The binder covers a largely helical face of a DUF2281 domain-containing protein, where lysines and polar side chains give way to a hydrophobic patch bordered by loops.

The target sequence is: MNKENASKLWKMIQEAGLYLLGQLPSHPNHPKGRNPYAHVALCVKEKFGNSYKDIPDEKFQEVVDYINFLKENPS

The starting binder, an antibody Fv, is: VH: QITLKESGPTLVKPTQTLTLTCTVSGFSGSYYVDNWIRQPPGKALEWLGVINKRGVTAYNAAFMSRLTITKDNSKNQVVLTMNNMDPVDTATYYCARSVFVRGTIQIAYWGQGTLVTVSS VL: DIQMTQSPSSLSASVGDRVTITCKASQDIDDNLAWYQQKPGKAPKLLIYDADKRYTGVPDRFSGSGYGTDFTFTISSLQPEDIATYFCQQNYALPVTFGQGTKLEIK

Modelled complex:
Amino acid sequence: MNKENASKLWKMIQEAGLYLLGQLPSHPNHPKGRNPYAHVALCVKEKFGNSYKDIPDEKFQEVVDYINFLKENPS
Amino acid sequence: QITLKESGPTLVKPTQTLTLTCTVSGFSGSYYVDNWIRQPPGKALEWLGVINKRGVTAYNAAFMSRLTITKDNSKNQVVLTMNNMDPVDTATYYCARSVFVRGTIQIAYWGQGTLVTVSS
Amino acid sequence: DIQMTQSPSSLSASVGDRVTITCKASQDIDDNLAWYQQKPGKAPKLLIYDADKRYTGVPDRFSGSGYGTDFTFTISSLQPEDIATYFCQQNYALPVTFGQGTKLEIK
């Protein structure tokens, strides 16, 4: 993921994390309520097989759509 | 446009519970979260925690065992409760609102702060 | 937690001088760095966000740069009203953490 797109995705992950604040299913490495950014980031990593920084640029819109899906479907 | 004001006691004895209220006036419009942040005299600011519009919280792990943040949307108030106060907790306490600034969440609106002294 | 280390701790300069303050993060935070101005007895004011973007109403003499771990804040021509403490803040991860501040004085 190029620098500009990676920065945009991180900011979307942060916004989603603050919006959800522990409403996502628990993750083994990041329990709810302690690191909400890491929760969303790990959901993205699980979905796409890579950290958001390492996902190919051509999948940028898919990652955006998934983050928006998480905000609307926390469980 | 948005104004935050902290209120509560300025002197607390060790072991007592601190309760501070942040009253928010004005309108944010869109998405926001509210923070409690403190500054010990002569030291860096310390982030304590955040609460979203729905009342869901995230806390700094260093404080989470004795820290509660709640909100009363009918009164536009955000309340900090901190148990078992100690002299090292002496600080100026701020409430602050994070909002979108060109697509990023930034702590853009700060209360004037209130100094809380913890001493016998 | 991400530690933010500022340099220098204090700085004395003349009106019209170019002032530079640095901030180092203990890990890569990309561009997730803000700069604040705080005058004695007052709340912090946001000046710069996302490393290099000026907040609304901030004069052009204030600027920031950097990416990763090393960040710079610059006042291009110091004004008398710029006497304050300046500090950086990362918002890459929770807890949000702040630099210890740089106290700026006028000679």

Binder residues carry HC for the heavy chain or LC for the light chain and are numbered sequentially along each; residues without a prefix are the target's. Every structure and outcome here is computed, with no experimental confirmation.

At the start, the HC loops lie over Glu15, Leu18, Tyr19 and Leu21, while the LC meets Trp10 and pairs aspartates with Lys11 and Lys53. Each variant is built on and compared with the best design so far, the template, and only improvements are carried forward.

Would HC Y31L be a gain or a loss for binding? Neither, by prediction, so the template stays. In CDR-H1, HC Tyr31 rests against Tyr19, whereas leucine leans on Glu15, and HC Arg54 loses its hydrogen bond to Gln23. The new packing may roughly repay what is given up.

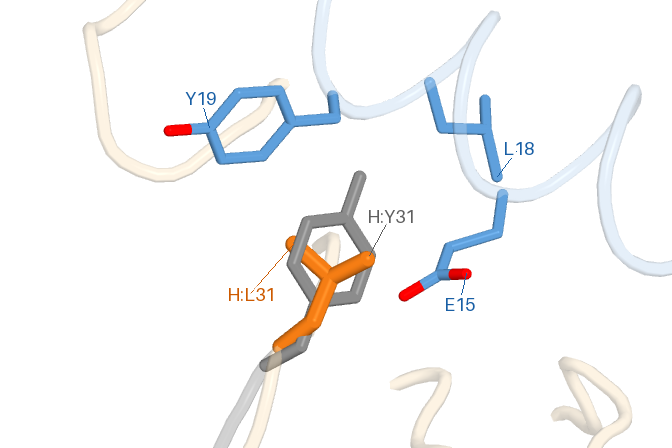
HC Y31L is shown with the old side chain in gray, the new one in orange, and target Glu15, Leu18 and Tyr19 in blue. In every panel, a dashed line is a polar contact in that particular model; the description keeps to bonds found in a majority of the models.

Should we prioritize LC D28N when choosing binders to make? There is no particular reason to, as predicted binding is unchanged. Aspartate and asparagine alike only graze Lys53 from this CDR-L1 position, so the charge probably contributes little.

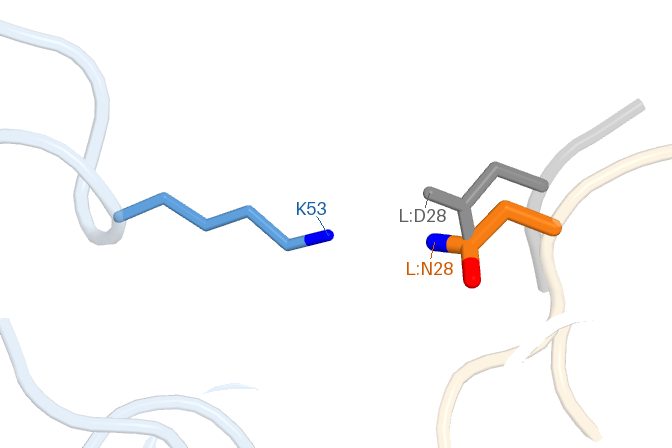
LC D28N is shown beside target Lys53.

After HC I105K, does the antibody bind more or less avidly? Less avidly, the prediction suggests. HC Ile105 in CDR-H3 nestles against Glu15 and Leu18, while the lysine variant cannot be placed on the target with confidence. A nearby glutamate might seem to invite lysine, but the site probably depends on compact hydrophobic packing.

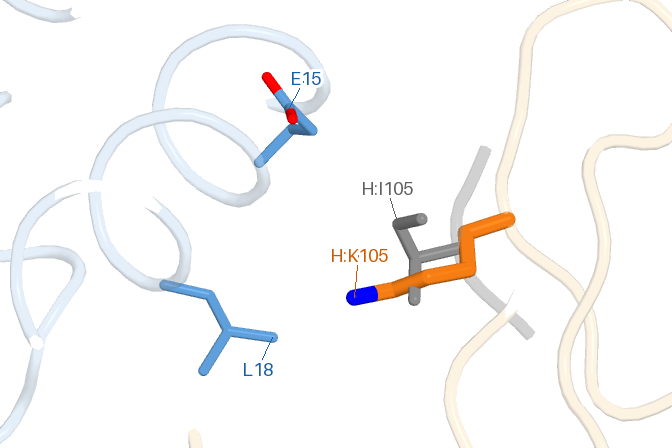
HC I105K is shown with target Glu15 and Leu18.

Does HC F100L weaken or strengthen binding? It strengthens predicted binding, and this variant becomes the template. Both side chains reach Glu15 from CDR-H3, but with leucine present, HC Ile105 also packs against Gln14. The smaller residue may let the loop settle closer to the helix.

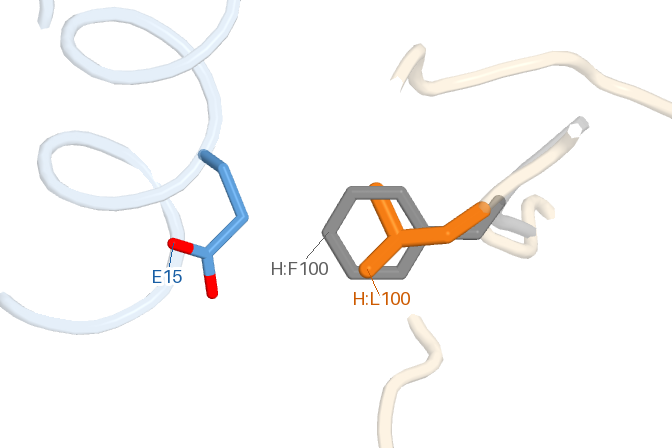
HC F100L is shown beside target Glu15.

Our budget covers only variants that improve binding, so does HC Y31L qualify on this template? It doesn't; modelled binding goes down. HC Tyr31 now lies against Glu15. Leucine keeps that contact and adds Tyr19, but HC Ile105 loses Gln14. That loss may contribute, and the same edit evidently fares differently as its surroundings change.

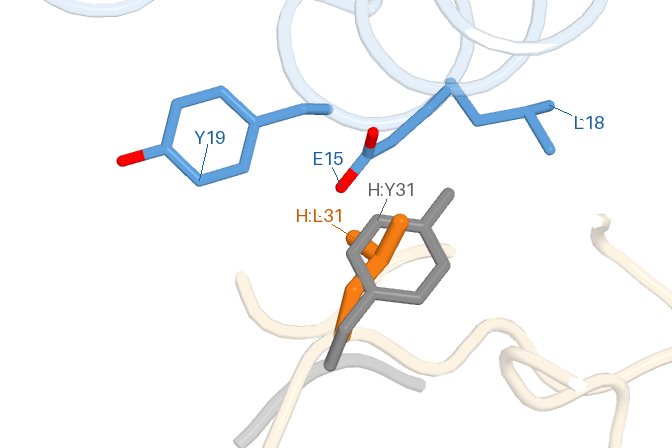
HC Y31L is shown among target Glu15, Leu18 and Tyr19.

How would you characterise the impact of LC D31Q on the bound state? The complex is predicted to be greatly destabilised. LC Asp31 in CDR-L1 hydrogen-bonds to Ser7 and forms a salt bridge with Lys11. The glutamine variant yields no reliable arrangement to inspect, but its longer side chain may fit poorly in this polar site.

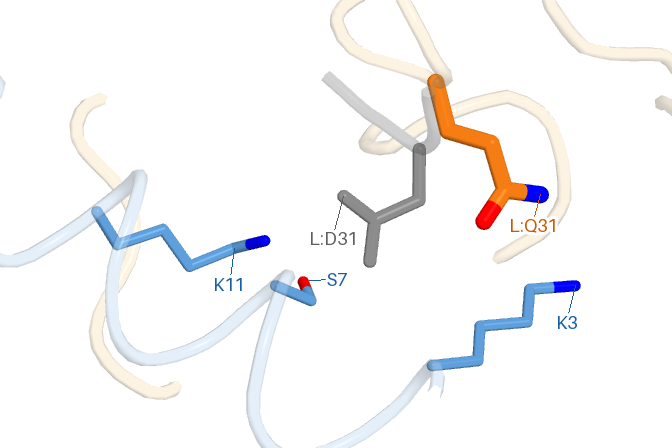
LC D31Q is shown with target Lys3, Ser7 and Lys11.

Is HC Y31F a gain or a loss for binding? A predicted gain, and it joins the template. Where tyrosine meets Glu15, phenylalanine spreads across Glu15, Leu18 and Tyr19. Removing the hydroxyl plausibly lets the ring sit against the hydrophobic patch without burying a polar group.

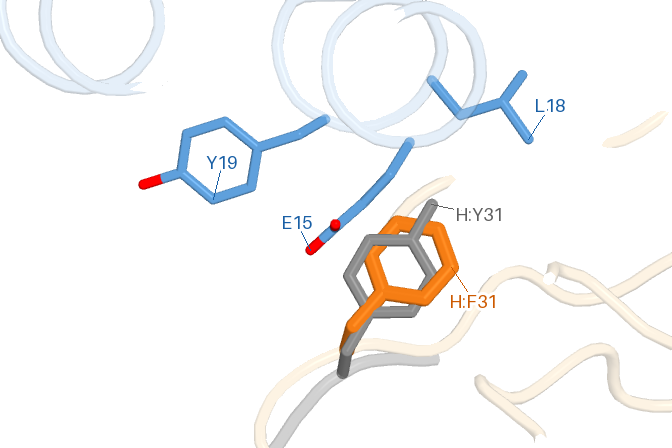
HC Y31F is shown with target Glu15, Leu18 and Tyr19.

Does HC F31M deserve priority among the binders we might make? No, deprioritize it; computed binding falls. Methionine reaches the same Glu15, Leu18 and Tyr19 as phenylalanine. Elsewhere, LC Asp50 gains packing against Lys11 and HC Ile105 loses Gln14. A flexible chain may support this region less well than a rigid ring, although the contacts do not settle the matter.

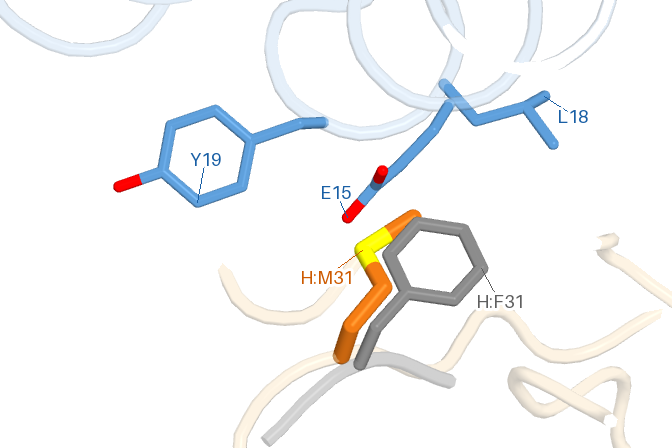
HC F31M is shown among target Glu15, Leu18 and Tyr19.

With HC V56Y, is the target held more or less avidly? More avidly, according to the prediction, so the template takes the edit. In CDR-H2, valine touches Leu21, and tyrosine extends that contact to Gly22. Glycine leaves its backbone accessible to a flat ring, and broader coverage of this target loop probably helps.

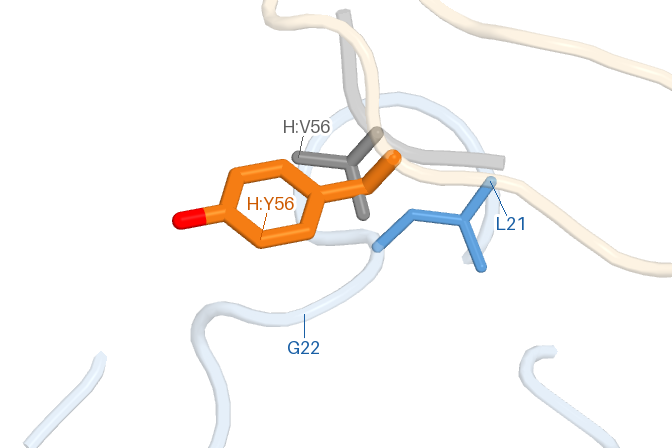
HC V56Y is shown beside target Leu21 and Gly22.

Does HC I105F strengthen binding or weaken it? It weakens modelled binding. Isoleucine fits against Gln14, Glu15 and Leu18, while phenylalanine retains Glu15 and Leu18 but gives up Gln14. Since lysine also fares worse, this position seems to need the right shape as well as a hydrophobic side chain.

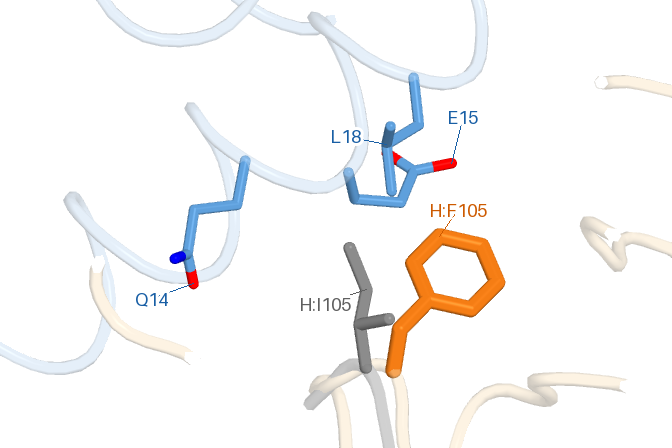
HC I105F is shown with target Gln14, Glu15 and Leu18.

If we can afford only improvements, does LC D31T make the cut? It doesn't; expected binding is flat. Threonine replaces the aspartate's hydrogen bond to Ser7 and salt bridge to Lys11 with a hydrogen bond to Lys11. LC Asp30 also loses its salt bridge to Lys53, and LC Asn32 its hydrogen bond to Lys11. The contacts do not explain why this costs so little, but the contrast with glutamine suggests that a short polar side chain matters more than charge.

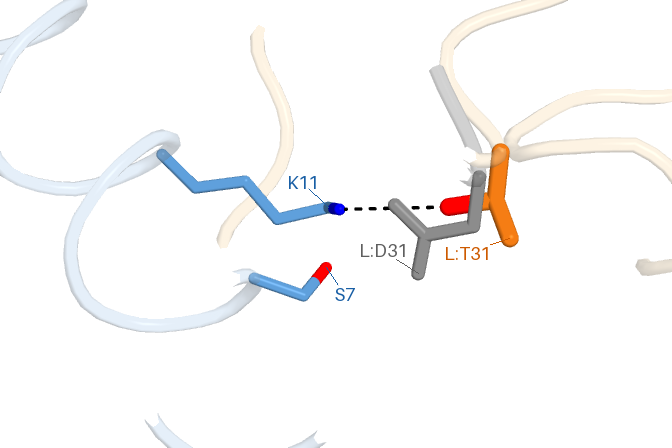
LC D31T is shown beside target Ser7 and Lys11.

What do HC Y56G and HC A58Y together do to the bound state? They are predicted to stabilise it, and both enter the template. Glycine nearly abandons the contact that HC Tyr56 makes with Leu21 and Gly22. Further along CDR-H2, where alanine meets only Leu21, HC Tyr58 spans Leu21, Arg34, Asn35 and Pro36. HC Asn52 also gains a hydrogen bond to the Leu21 backbone. The ring may be better placed here, but neither edit is tested alone, so the credit belongs to the pair.

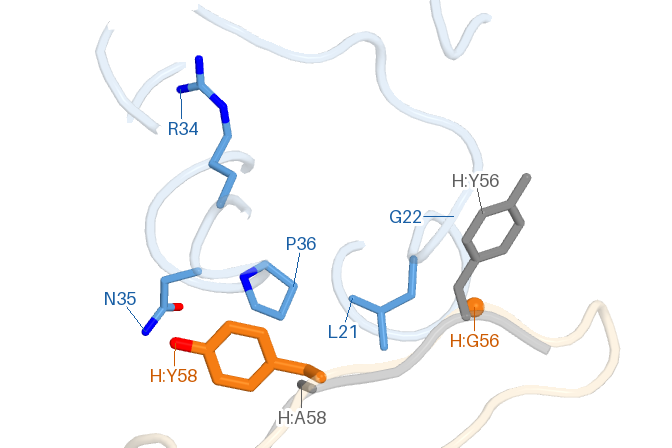
HC Y56G and HC A58Y are shown with target Leu21, Gly22, Arg34, Asn35 and Pro36.

Would HC F31L bring a gain or a loss in binding? Neither is predicted, and phenylalanine stays. In this template the ring lies on Glu15 and Leu18. Leucine lies on Glu15 and Tyr19, and HC Ile105 again loses Gln14. That loss therefore does not always bring a penalty, and leucine's suitability appears to depend on the rest of the interface.

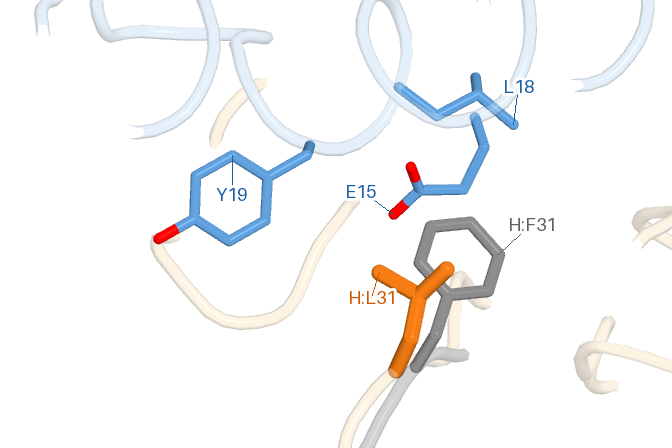
HC F31L is shown with target Glu15, Leu18 and Tyr19.

Should a variant combining HC G103A and LC D30E move up our queue? Not particularly; computed binding is about the same. In CDR-H3, alanine only brushes Lys11, as glycine does. In CDR-L1, glutamate preserves the salt bridge to Lys53 and adds a hydrogen bond to Tyr52, which LC Tyr92 now bonds to as well. Such bonds may merely replace bonds to water, though the effects of the two edits cannot be separated.

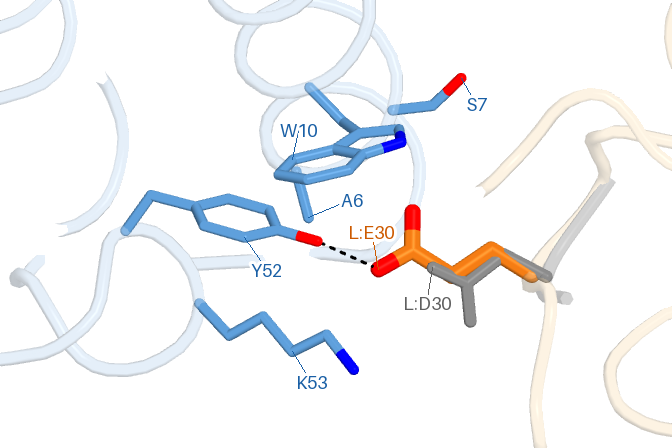
LC D30E is shown with target Ala6, Ser7, Trp10, Tyr52 and Lys53.

After HC T57A, is binding more avid or less? Apparently neither; the prediction looks unchanged. This CDR-H2 residue scarcely reaches Leu21 as either threonine or alanine, so trimming it probably removes little from the interface.

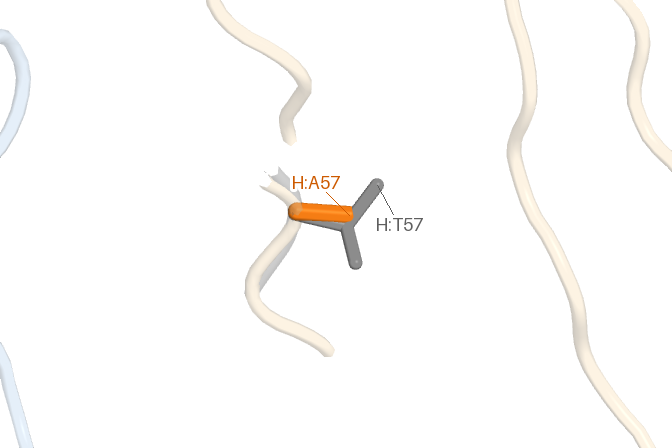
HC T57A is shown with no target residue near enough to be drawn.

Does LC D50Q weaken or strengthen the interaction? Neither; modelled binding holds steady. LC Asp50 in CDR-L2 forms a salt bridge with Lys11, whereas glutamine only skims Ser7 and Lys11. The bridge may be dispensable because LC Asp31 and LC Asn32 also engage that lysine.

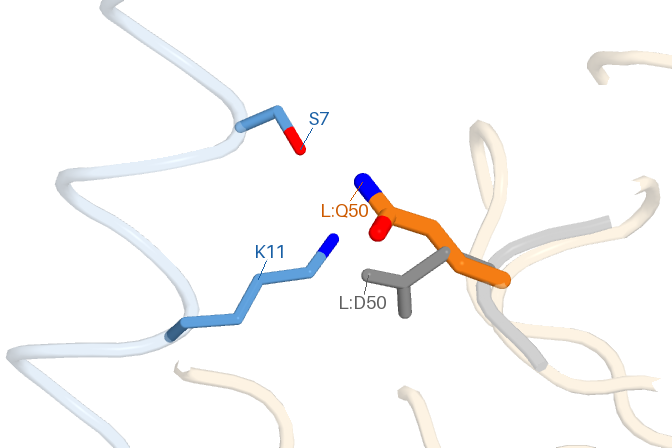
LC D50Q is shown beside target Ser7 and Lys11.

With funds reserved for stronger binders, does HC R54H qualify? It doesn't; predicted binding stays level. In the template, this CDR-H2 arginine rests against Gln23. Histidine keeps that packing, adds a hydrogen bond to Gln23 and reaches Tyr19. The contacts leave unexplained why these additions bring no benefit.

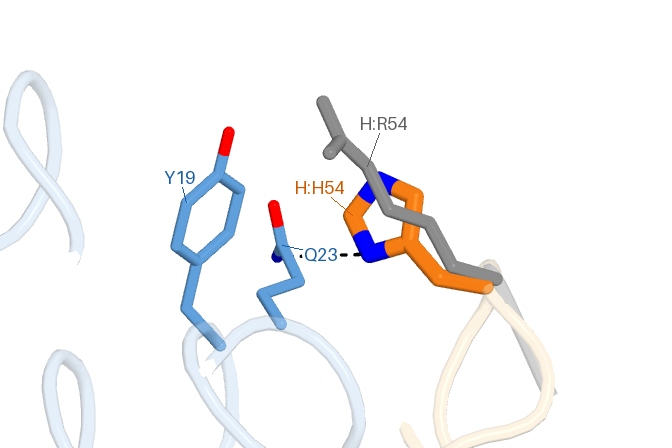
HC R54H is shown beside target Tyr19 and Gln23.

The best design overall carries HC Y31F, HC V56G, HC A58Y and HC F100L, with the LC unchanged. It is predicted to bind far better than the start, and its interface is modelled with confidence.

Its sequence is: VH: QITLKESGPTLVKPTQTLTLTCTVSGFSGSFYVDNWIRQPPGKALEWLGVINKRGGTYYNAAFMSRLTITKDNSKNQVVLTMNNMDPVDTATYYCARSVLVRGTIQIAYWGQGTLVTVSS VL: DIQMTQSPSSLSASVGDRVTITCKASQDIDDNLAWYQQKPGKAPKLLIYDADKRYTGVPDRFSGSGYGTDFTFTISSLQPEDIATYFCQQNYALPVTFGQGTKLEIK

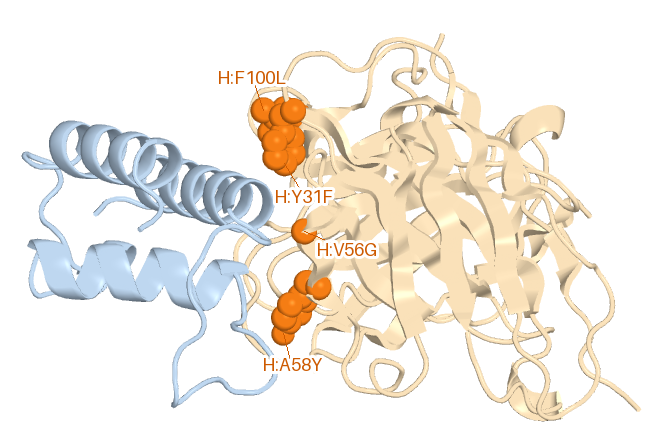
The whole final complex is shown with the target in pale blue, the binder in pale orange, and side chains that differ from the start as orange spheres.

What, then, does this target want from a binder? Along the helix around Gln14, Glu15 and Leu18, the predictions favor well-fitted hydrophobic residues: HC Phe31, HC Leu100 and HC Ile105. Over Leu21 and the stretch from Arg34 to Pro36, they favor the aromatic HC Tyr58 paired with HC Gly56, while HC Asn52 bonds to the target backbone. Near Ser7 and Lys11 they favor a short polar residue at LC 31, either aspartate or threonine. LC Tyr92 on Trp10 and LC Leu94 on Pro36 and Tyr37 also contribute contacts, though no variant tests them.

The predictions argue against lysine or phenylalanine at HC 105, methionine at HC 31 and, above all, glutamine at LC 31. At HC 31, tyrosine trails phenylalanine, and leucine is tolerated only in some templates. Adding or removing polar contacts around the edge changes little, so the expected gains lie mainly in how the HC loops fit the hydrophobic patch and the target loops beside it.